# Fitting a nanobody to a T9SS type A sorting domain

How can one binder satisfy greasy side chains, positive charges and exposed backbone at once? This site on a T9SS type A sorting domain-containing protein from Bacteroidota presents all three: methionines lie near arginine and lysine on its strands, beside a loop with backbone groups open to hydrogen bonding.

Target sequence: MSDPTTVTQTGIKDDNVAASSVIDEEVSFEIAAYPNPVDGILNVSVRGIEEVDAALYIMDLSGKLISIQEMKTTAVTVDMSSYASGTYMIRYKDVQGRTGSLKITRK

Starting nanobody (VHH): QVQLVESGGGLVQPGGSLRLSCAASGFTFSDYNMNWYRQVPGQGLEWVTSILLDGSTNYADSVKGRFTVSRDNPKSTVSLQMNSLKPEDTGVYYCMALNTGEYLIDHWGQGTQVTVSS

The predicted pose of the binder on its target:
């Protein structure tokens, strides 16, 4: 892992959206997911990056990795219908090392 | 400033043992779930084990029975005892700390190399 990236904020005042704005040394971007809470399909999007080549790491609150999903475009869906109710972390990491994390509640 | 520093990696023959350690500073260690991850050459990041605030543990199926995680809150350390090592265990091992209060806070170490090879 390279340098840690630490910034978390909700960029949208909508109860149904989780968002994280990440400022790396030369790039700023935002990752968002909705709806939150989710009971089926979660939409994950990225702004500020035009050529997305990344993985989404979905973790429970213990830190255990539940799944990894490729993200090759600025928007993908994650099927959370089989997930147990609870809180999950989604960590975005792209091939350039940019990272961001979101807190998602599966209702 | 937050730091997680892993140590104890090295070269070992199949069937051997290693003990990894992760020293934490700059945050309240006892408030974090601690994790070991590994990066295998040519593959993605793989979760190895978690040890929670209350000391409960969980392991990836591939390491159950061979690896044991422990934490020492007064010393702000987490350790990984790795026994019966296999070539498939080769990788860079990362310590990760996760706090899930109002905001997610995750800290990652820089890793220690473990090589299992004859």
């Amino acid at each position: 892992m390279s340098d840690p990236t630490t910034v978390t904020q909700t960029g949208i005042k909508d109860d149904n959206v989780a968002a994280s704005s990440v400022i790396d040394e030369e790039v700023s971007f935002e990752i968002a997911a909705y709806p939150n809470p989710v009971d089926g399909i979660l939409n994950v999007s990225v702004r500020g990056i035009e050529e997305v080549d990344a993985a989404l790491y979905i973790m429970d609150l213990s830190g255990k990795l539940i799944s990894i999903q490729e993200m090759k475009t600025t928007a993908v869906t994650v099927d959370m219908s089989s997930y147990a109710s609870g809180t999950y972390m989604i960590r975005y990491k792209d091939v350039q090392g940019r990272t961001g994390s979101l807190k998602i509640t599966r209702k | 400033q937050v730091q997680l520093v892993e140590s104890g990696g090295g070269l070992v023959q199949p069937g051997g043992s290693l003990r990894l350690s992760c020293a934490a500073s700059g945050f309240t260690f006892s408030d974090y779930n601690m994790n070991w991850y590994r990066q295998v050459p040519g593959q993605g990041l793989e979760w190895v084990t978690s040890i929670l605030l209350d000391g409960s543990t969980n392991y990836a199926d591939s390491v159950k029975g061979r690896f044991t995680v422990s934490r020492d809150n007064p010393k702000s350390t987490v350790s990984l005892q790795m026994n019966s090592l296999k070539p498939e265990d080769t990788g860079v091992y990362y310590c990760m700390a996760l706090n899930t209060g109002e905001y997610l806070i995750d800290h990652w170490g820089q890793g220690t190399q473990v090589t299992v090879s004859s």

All structures and binding effects here are computed, and none is measured. Each mutant is built from and compared with the running best, initially the starting nanobody. Numbering is sequential along each chain rather than by an antibody scheme, and residues belong to the binder unless marked as the target's.

## Y103G, D106E

Problem: In CDR3, Tyr103 has no steady contact, while Asp106 rests against target Met89 and forms a salt bridge with target Arg91. Is this mutant worth pursuing?

Solution: Not for binding, which is predicted to be about unchanged. Glu106 keeps both contacts, reaches target Thr6 and hydrogen-bonds to target Ser101. The Gly103 and Thr100 backbones bond to target Lys103. These additions bring no clear gain.

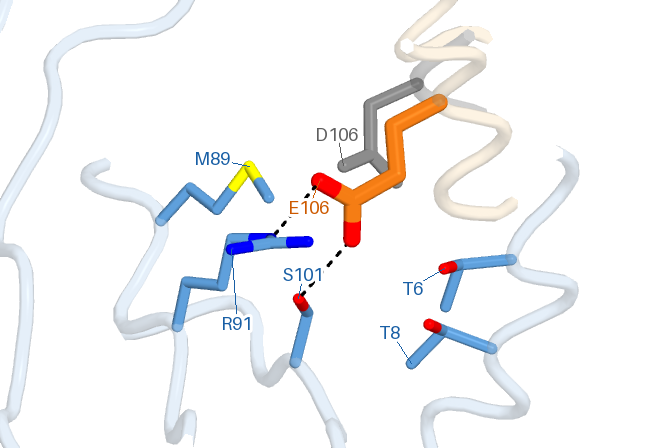
D106E near target Met89, Arg91 and Ser101, with the old side chain gray, the new one orange and target residues blue. Only one of the repeated predictions is pictured each time, with dashes for its possible hydrogen bonds; the discussion ignores those that don't recur across predictions.

## N58E, Y103G, D106E

Problem: Asn58 in CDR2 grazes target Lys64. What happens to binding if N58E joins the previous pair?

Solution: Nothing much, according to the prediction. Glu58 forms a salt bridge with target Lys64, and Glu106 keeps the one with target Arg91. A backbone bond to target Lys103 passes from Gly101 to Thr100. The new ion pair may barely repay the cost of shedding water.

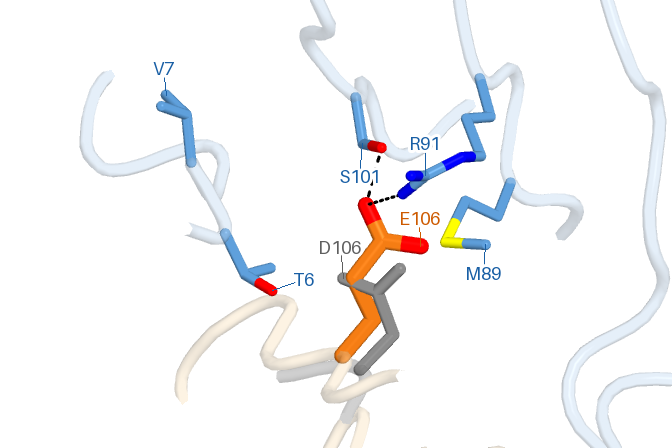
D106E beside target Met89, Arg91 and Ser101.

## N33T, L98F, D106F

Problem: Asn33 in CDR1 hydrogen-bonds to the target's Leu61 backbone, Leu98 in CDR3 touches target Leu61 and Met89, and Asp106 pairs with target Arg91. Do these substitutions help or hurt?

Solution: They hurt predicted binding badly. The pose shifts, Thr33 lacks the backbone bond, and Phe98 spreads along the target loop. Phe106 touches target Met59 and Arg91 without a salt bridge. Added nonpolar contact probably cannot replace the lost polar pairings.

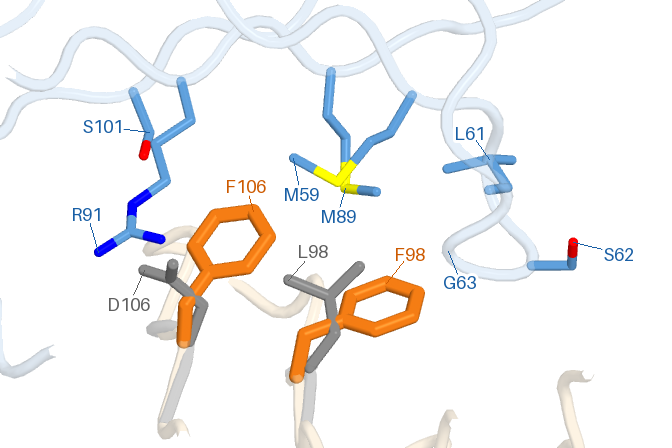
L98F and D106F near target Leu61, Met89 and Arg91, with the old binder overlaid on the new pose.

## N35T, E102T, D106L

Problem: Asn35 in CDR1 bonds to the target's Ser62 backbone, Glu102 in CDR3 brushes target Lys103, and Asp106 pairs with target Arg91. Is this mutant worth pursuing?

Solution: No, it is predicted to bind far worse. No reliable complex emerges. Removing both an amide that bonds to backbone and an acid that meets arginine is a plausible cause.

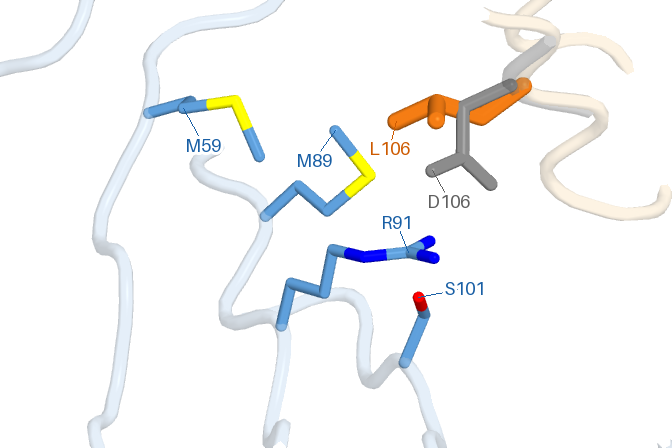
D106L with target Met59, Met89 and Arg91.

## N33Y, N35D

Problem: These asparagines hydrogen-bond to the backbone of target Leu61 and Ser62. What happens to binding if both change?

Solution: Predicted binding gets much weaker, and the nanobody cannot be placed with confidence. Tyrosine may crowd the loop, while aspartate lacks asparagine's hydrogen-bond donor. Either could be responsible.

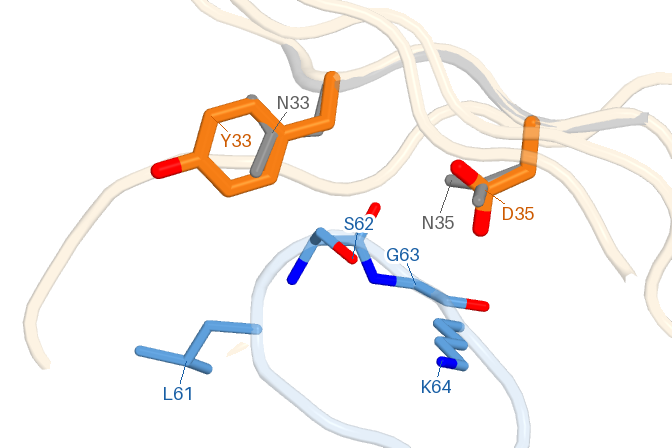
N33Y and N35D overlaid on the earlier pose, near target Leu61 and Ser62.

## E102D, Y103G

Problem: Glu102 skims target Lys103, and Tyr103 has no steady partner. Does shrinking both help or hurt?

Solution: It helps predicted binding, and this mutant becomes the running best. Both new residues only brush target Lys103, while Met96 gains contact with target Gly63. Glycine may let CDR3 settle differently, but earlier mutants containing Y103G show no gain, so it cannot take sole credit.

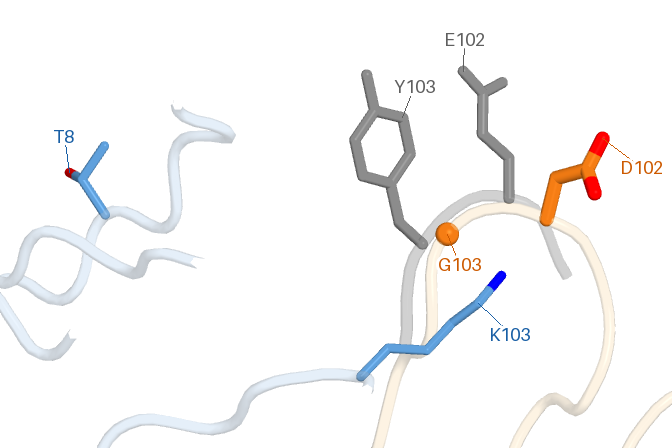
E102D and Y103G near target Thr8 and Lys103.

## N33Y, N58Q, D106L

Problem: Asn33 bonds to target Leu61, and Asn58 grazes target Lys64. Asp106 now bonds to target Ser101 as well as pairing with target Arg91. Is this mutant worth pursuing?

Solution: No, its computed binding is far worse, with no dependable pose. The lost polar groups at 33 and 106 are likelier causes than the mild change at 58.

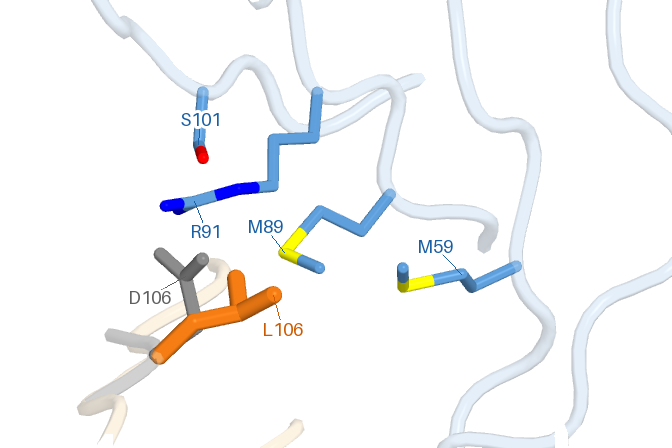
D106L overlaid on the earlier pose, near target Arg91 and Ser101.

## M96Q, L98V, D102W

Problem: In CDR3, Met96 touches target Gly63, Leu98 lies against target Leu61 and Met89, and Asp102 brushes target Lys103. What happens to binding with these substitutions?

Solution: It is predicted to fall sharply, and the binding geometry is uncertain. Polar glutamine and shorter valine may weaken the nonpolar packing, though the bulky tryptophan could also interfere.

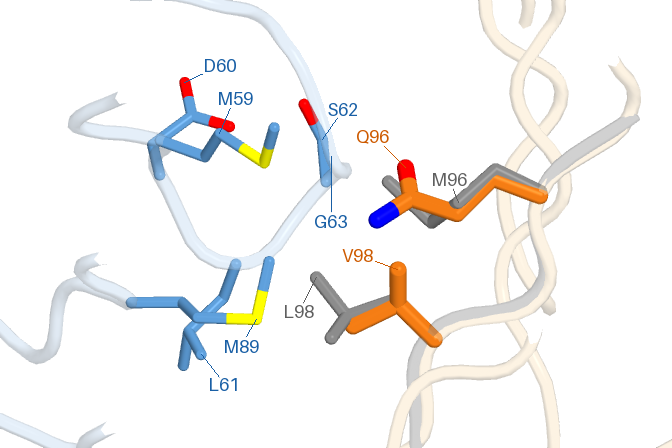
M96Q and L98V overlaid on the earlier pose, near target Leu61, Gly63 and Met89.

## N58E, D102E, D106Q

Problem: Asn58 and Asp102 lightly touch target Lys64 and Lys103 respectively, while Asp106 pairs with target Arg91. Does this combination help or hurt?

Solution: It hurts modelled binding greatly, and the pose shifts. Glu58 pairs with target Lys64, and Gln106 hydrogen-bonds to target Arg91 and Ser101 but makes no salt bridge. Since Glu58 and Glu102 are tolerated elsewhere, the missing charge at 106 is the likeliest cause.

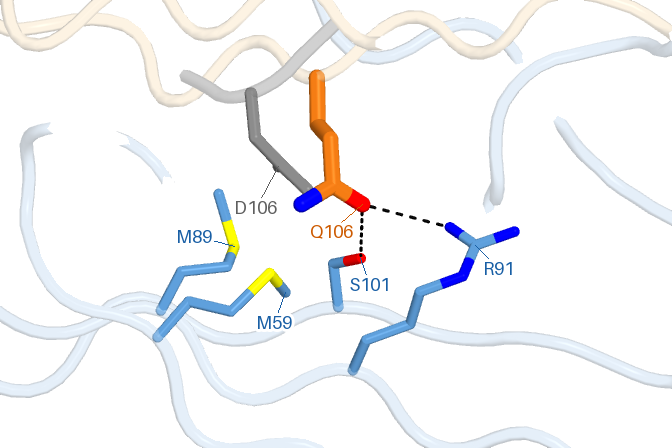
D106Q beside target Met89, Arg91 and Ser101.

## N33F, L104F

Problem: Asn33 bonds to the target's Leu61 backbone, and Leu104 in CDR3 sits against target Met89 and Lys103. Is the double phenylalanine mutant worth pursuing?

Solution: No, it is expected to bind far worse, and no trustworthy pose appears. Phe33 cannot supply the side-chain hydrogen bond, and either ring may be too bulky.

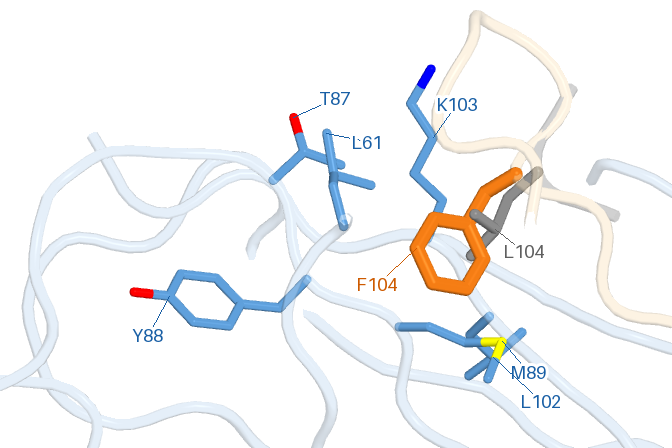
L104F overlaid on the earlier pose, near target Met89 and Lys103.

## S50K, N58K, D106N

Problem: Ser50 in CDR2 skims target Ser62 through Lys64, Asn58 grazes that same lysine, and Asp106 pairs with target Arg91. What happens to binding if all three change?

Solution: It weakens greatly in the prediction, leaving no credible complex. Each substitution makes the binder more positive opposite a target lysine or arginine, so poor charge matching is a reasonable explanation.

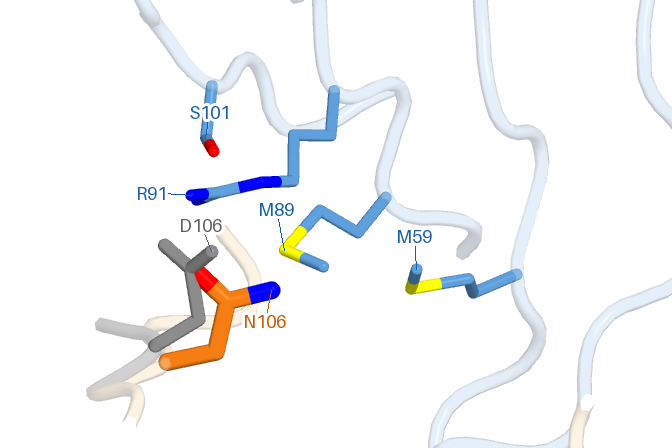
D106N overlaid on the earlier pose, near target Met89 and Arg91.

## G101P, D102S, G103S

Problem: All three CDR3 residues make only glancing contact with target Lys103. Does replacing them help or hurt?

Solution: It hurts predicted binding. Pro101 touches target Leu61 and makes a backbone bond to target Lys103, but Ser103 has no steady contact and Asp106 loses its bond to target Ser101. Replacing both glycines may restrict a useful loop shape.

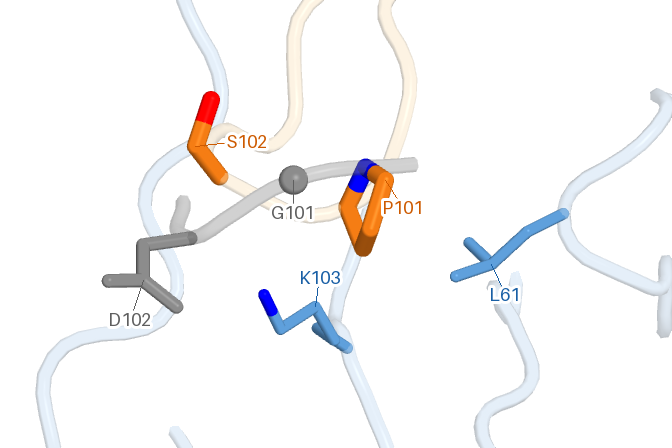
G101P and D102S near target Leu61 and Lys103.

## N35Q, L104K, D106Y

Problem: Asn35 bonds to the target's Ser62 backbone, Leu104 touches target Met89 and Lys103, and Asp106 pairs with target Arg91. Is this mutant worth pursuing?

Solution: No, modelled binding is far worse, with no reliable placement. Glutamine may overreach the backbone, lysine brings positive charge toward target Lys103, and tyrosine removes the acid. Their effects cannot be separated.

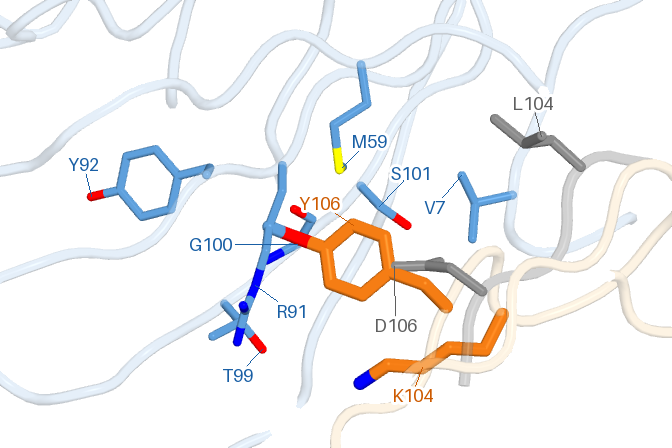
L104K and D106Y with target Met59, Arg91 and Ser101.

## D102T, D106P

Problem: Asp102 brushes target Lys103, while Asp106 engages target Met89, Arg91 and Ser101. What happens to binding without these acids?

Solution: Computed binding gets much weaker. Thr102 remains peripheral, Pro106 scarcely reaches target Arg91 and Ser101, and Leu98 loses target Met89. Proline removes the salt bridge and may also distort the backbone that positions neighbouring residues.

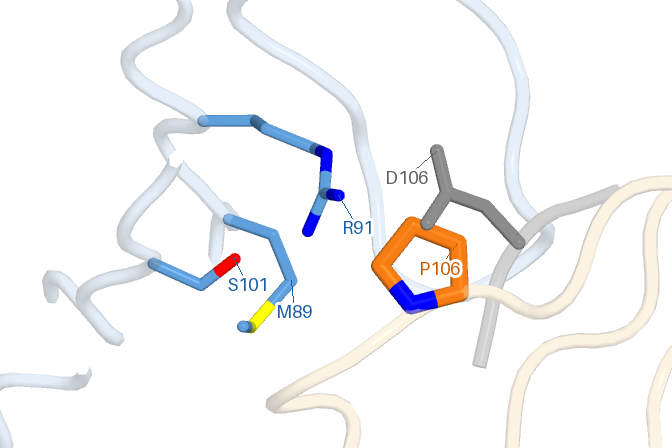
D106P beside target Met89, Arg91 and Ser101.

## S50T, L98Y, L104W

Problem: Ser50 skims the target loop, Leu98 touches target Leu61 and Met89, and Leu104 touches target Met89 and Lys103. Do larger side chains help or hurt?

Solution: They hurt predicted binding severely. Thr50 and Tyr98 hydrogen-bond to the loop's backbone and Trp104 retains target Met89, but the pose shifts and both Asn33 and Asn35 lose their backbone bonds. The new bonds seem to displace a better arrangement.

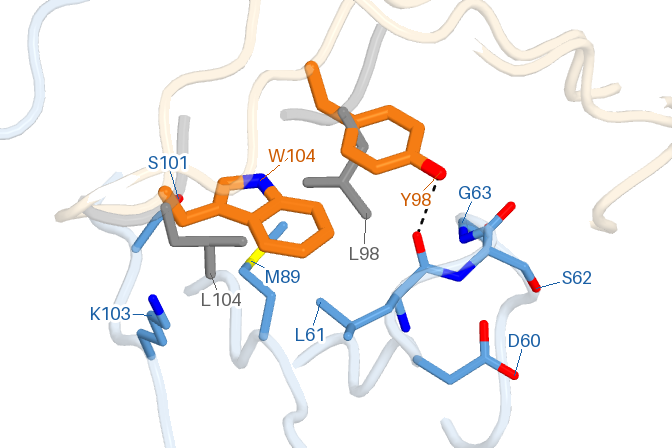
L98Y and L104W near target Leu61, Ser62, Gly63 and Met89.

## N33D, S50V, L98I

Problem: Asn33 bonds to the target's Leu61 backbone, Ser50 grazes the same loop, and Leu98 touches target Leu61 and Met89. Is this mutant worth pursuing?

Solution: No, it is predicted to bind far worse, and its pose is unresolved. Aspartate cannot donate asparagine's hydrogen bond, and branching close to the backbone may make valine or isoleucine fit poorly.

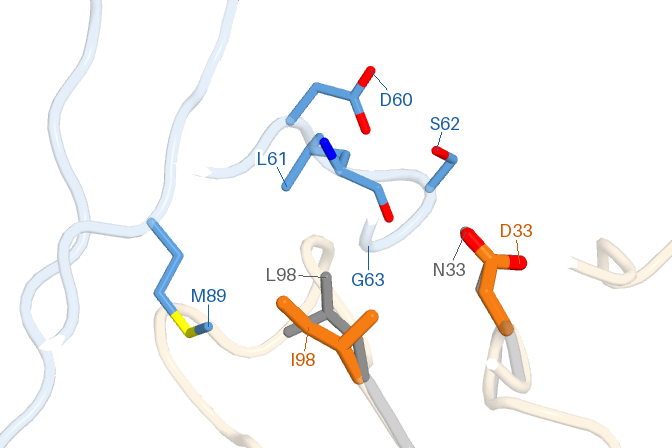
N33D and L98I overlaid on the earlier pose, near target Leu61, Ser62 and Met89.

## N58E, I105Y, D106E

Problem: Asn58 grazes target Lys64, Ile105 in CDR3 has no steady contact, and Asp106 engages target Met89, Arg91 and Ser101. What happens to binding with this set?

Solution: Predicted binding improves, and these substitutions join E102D and Y103G in the running best. Glu58 forms a salt bridge with target Lys64, Tyr105 reaches target Thr8, and Glu106 preserves the aspartate's contacts. Gly103 gains a backbone bond to target Lys103, while Thr100 leaves target Leu61. An earlier mutant with N58E and D106E shows no gain, which points toward Tyr105, but residue 102 also differs, so the credit is uncertain.

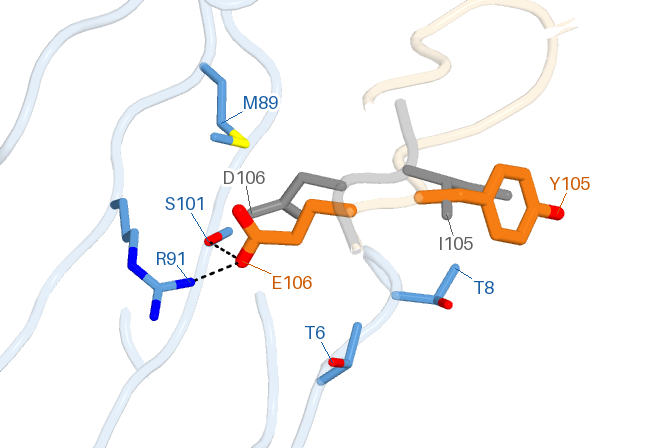
I105Y and D106E near target Thr8, Met89, Arg91 and Ser101.

## Y32F, L53V, G101D

Problem: Tyr32 in CDR1 and Leu53 in CDR2 lack steady contacts, while the Gly101 backbone now bonds to target Lys103. Do these substitutions help or hurt?

Solution: They help computed binding, and all three enter the running best. Phe32 and Val53 still lack steady contacts, and Asp101 only brushes target Lys103. The contacts do not explain the gain.

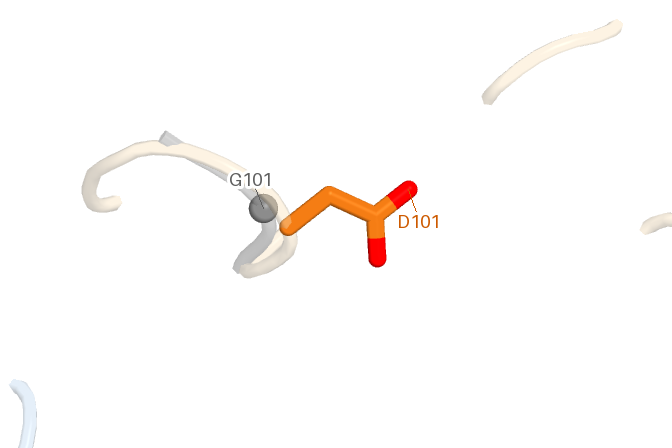
G101D, with no target residue close enough to draw.

## S50H, L52Q, G103T

Problem: Ser50 skims the target loop, its CDR2 neighbour Leu52 rests on target Ser62, and the Gly103 backbone bonds to target Lys103. Is this mutant worth pursuing?

Solution: No, its predicted binding is far worse. His50 hydrogen-bonds to target Ser62, which Gln52 also touches. The backbone bond to target Lys103 passes from residue 103 to Asp102, and Thr100 loses contact with target Thr87. Crowding at 50 or the loss of glycine's flexibility may be responsible.

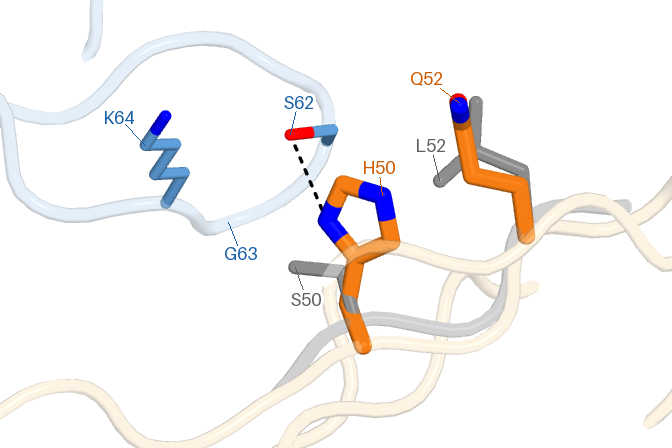
S50H and L52Q near target Ser62, Gly63 and Lys64.

## What this target wants from a binder

The overall best carries Y32F, L53V, N58E, G101D, E102D, Y103G, I105Y and D106E. It is predicted to bind far better than the start, with a confidently modelled interface.

Final sequence: QVQLVESGGGLVQPGGSLRLSCAASGFTFSDFNMNWYRQVPGQGLEWVTSILVDGSTEYADSVKGRFTVSRDNPKSTVSLQMNSLKPEDTGVYYCMALNTDDGLYEHWGQGTQVTVSS

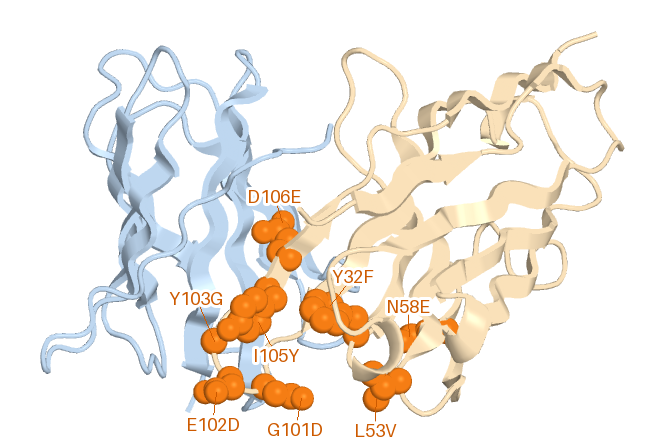
The final complex, with the target pale blue, the binder pale orange and side chains that differ from the start as orange spheres.

The predictions favor small amides at 33 and 35, where asparagines bond to the backbone of target Leu61 and Ser62. Framework Tyr37 extends that bonding to target Gly63 and Leu65. They also favor leucines at 98 and 104 against target Met89. Framework Leu45, Trp47 and Trp108 supply further packing, although the framework is never varied.

At 106 the predictions favor an acid, aspartate or glutamate, facing target Arg91. Glu58 complements target Lys64 but shows no clear benefit alone. Glycine at 103 and tyrosine at 105 belong to favorable combinations.

The changes to avoid are neutral residues at 106, replacement of either asparagine, aromatic bulk at 98 or 104, and added positive charge near the target's lysines. Each warning comes from mutants with several substitutions, but together they suggest that preserving the backbone bonds and the arginine salt bridge matters more to predicted binding than adding contacts.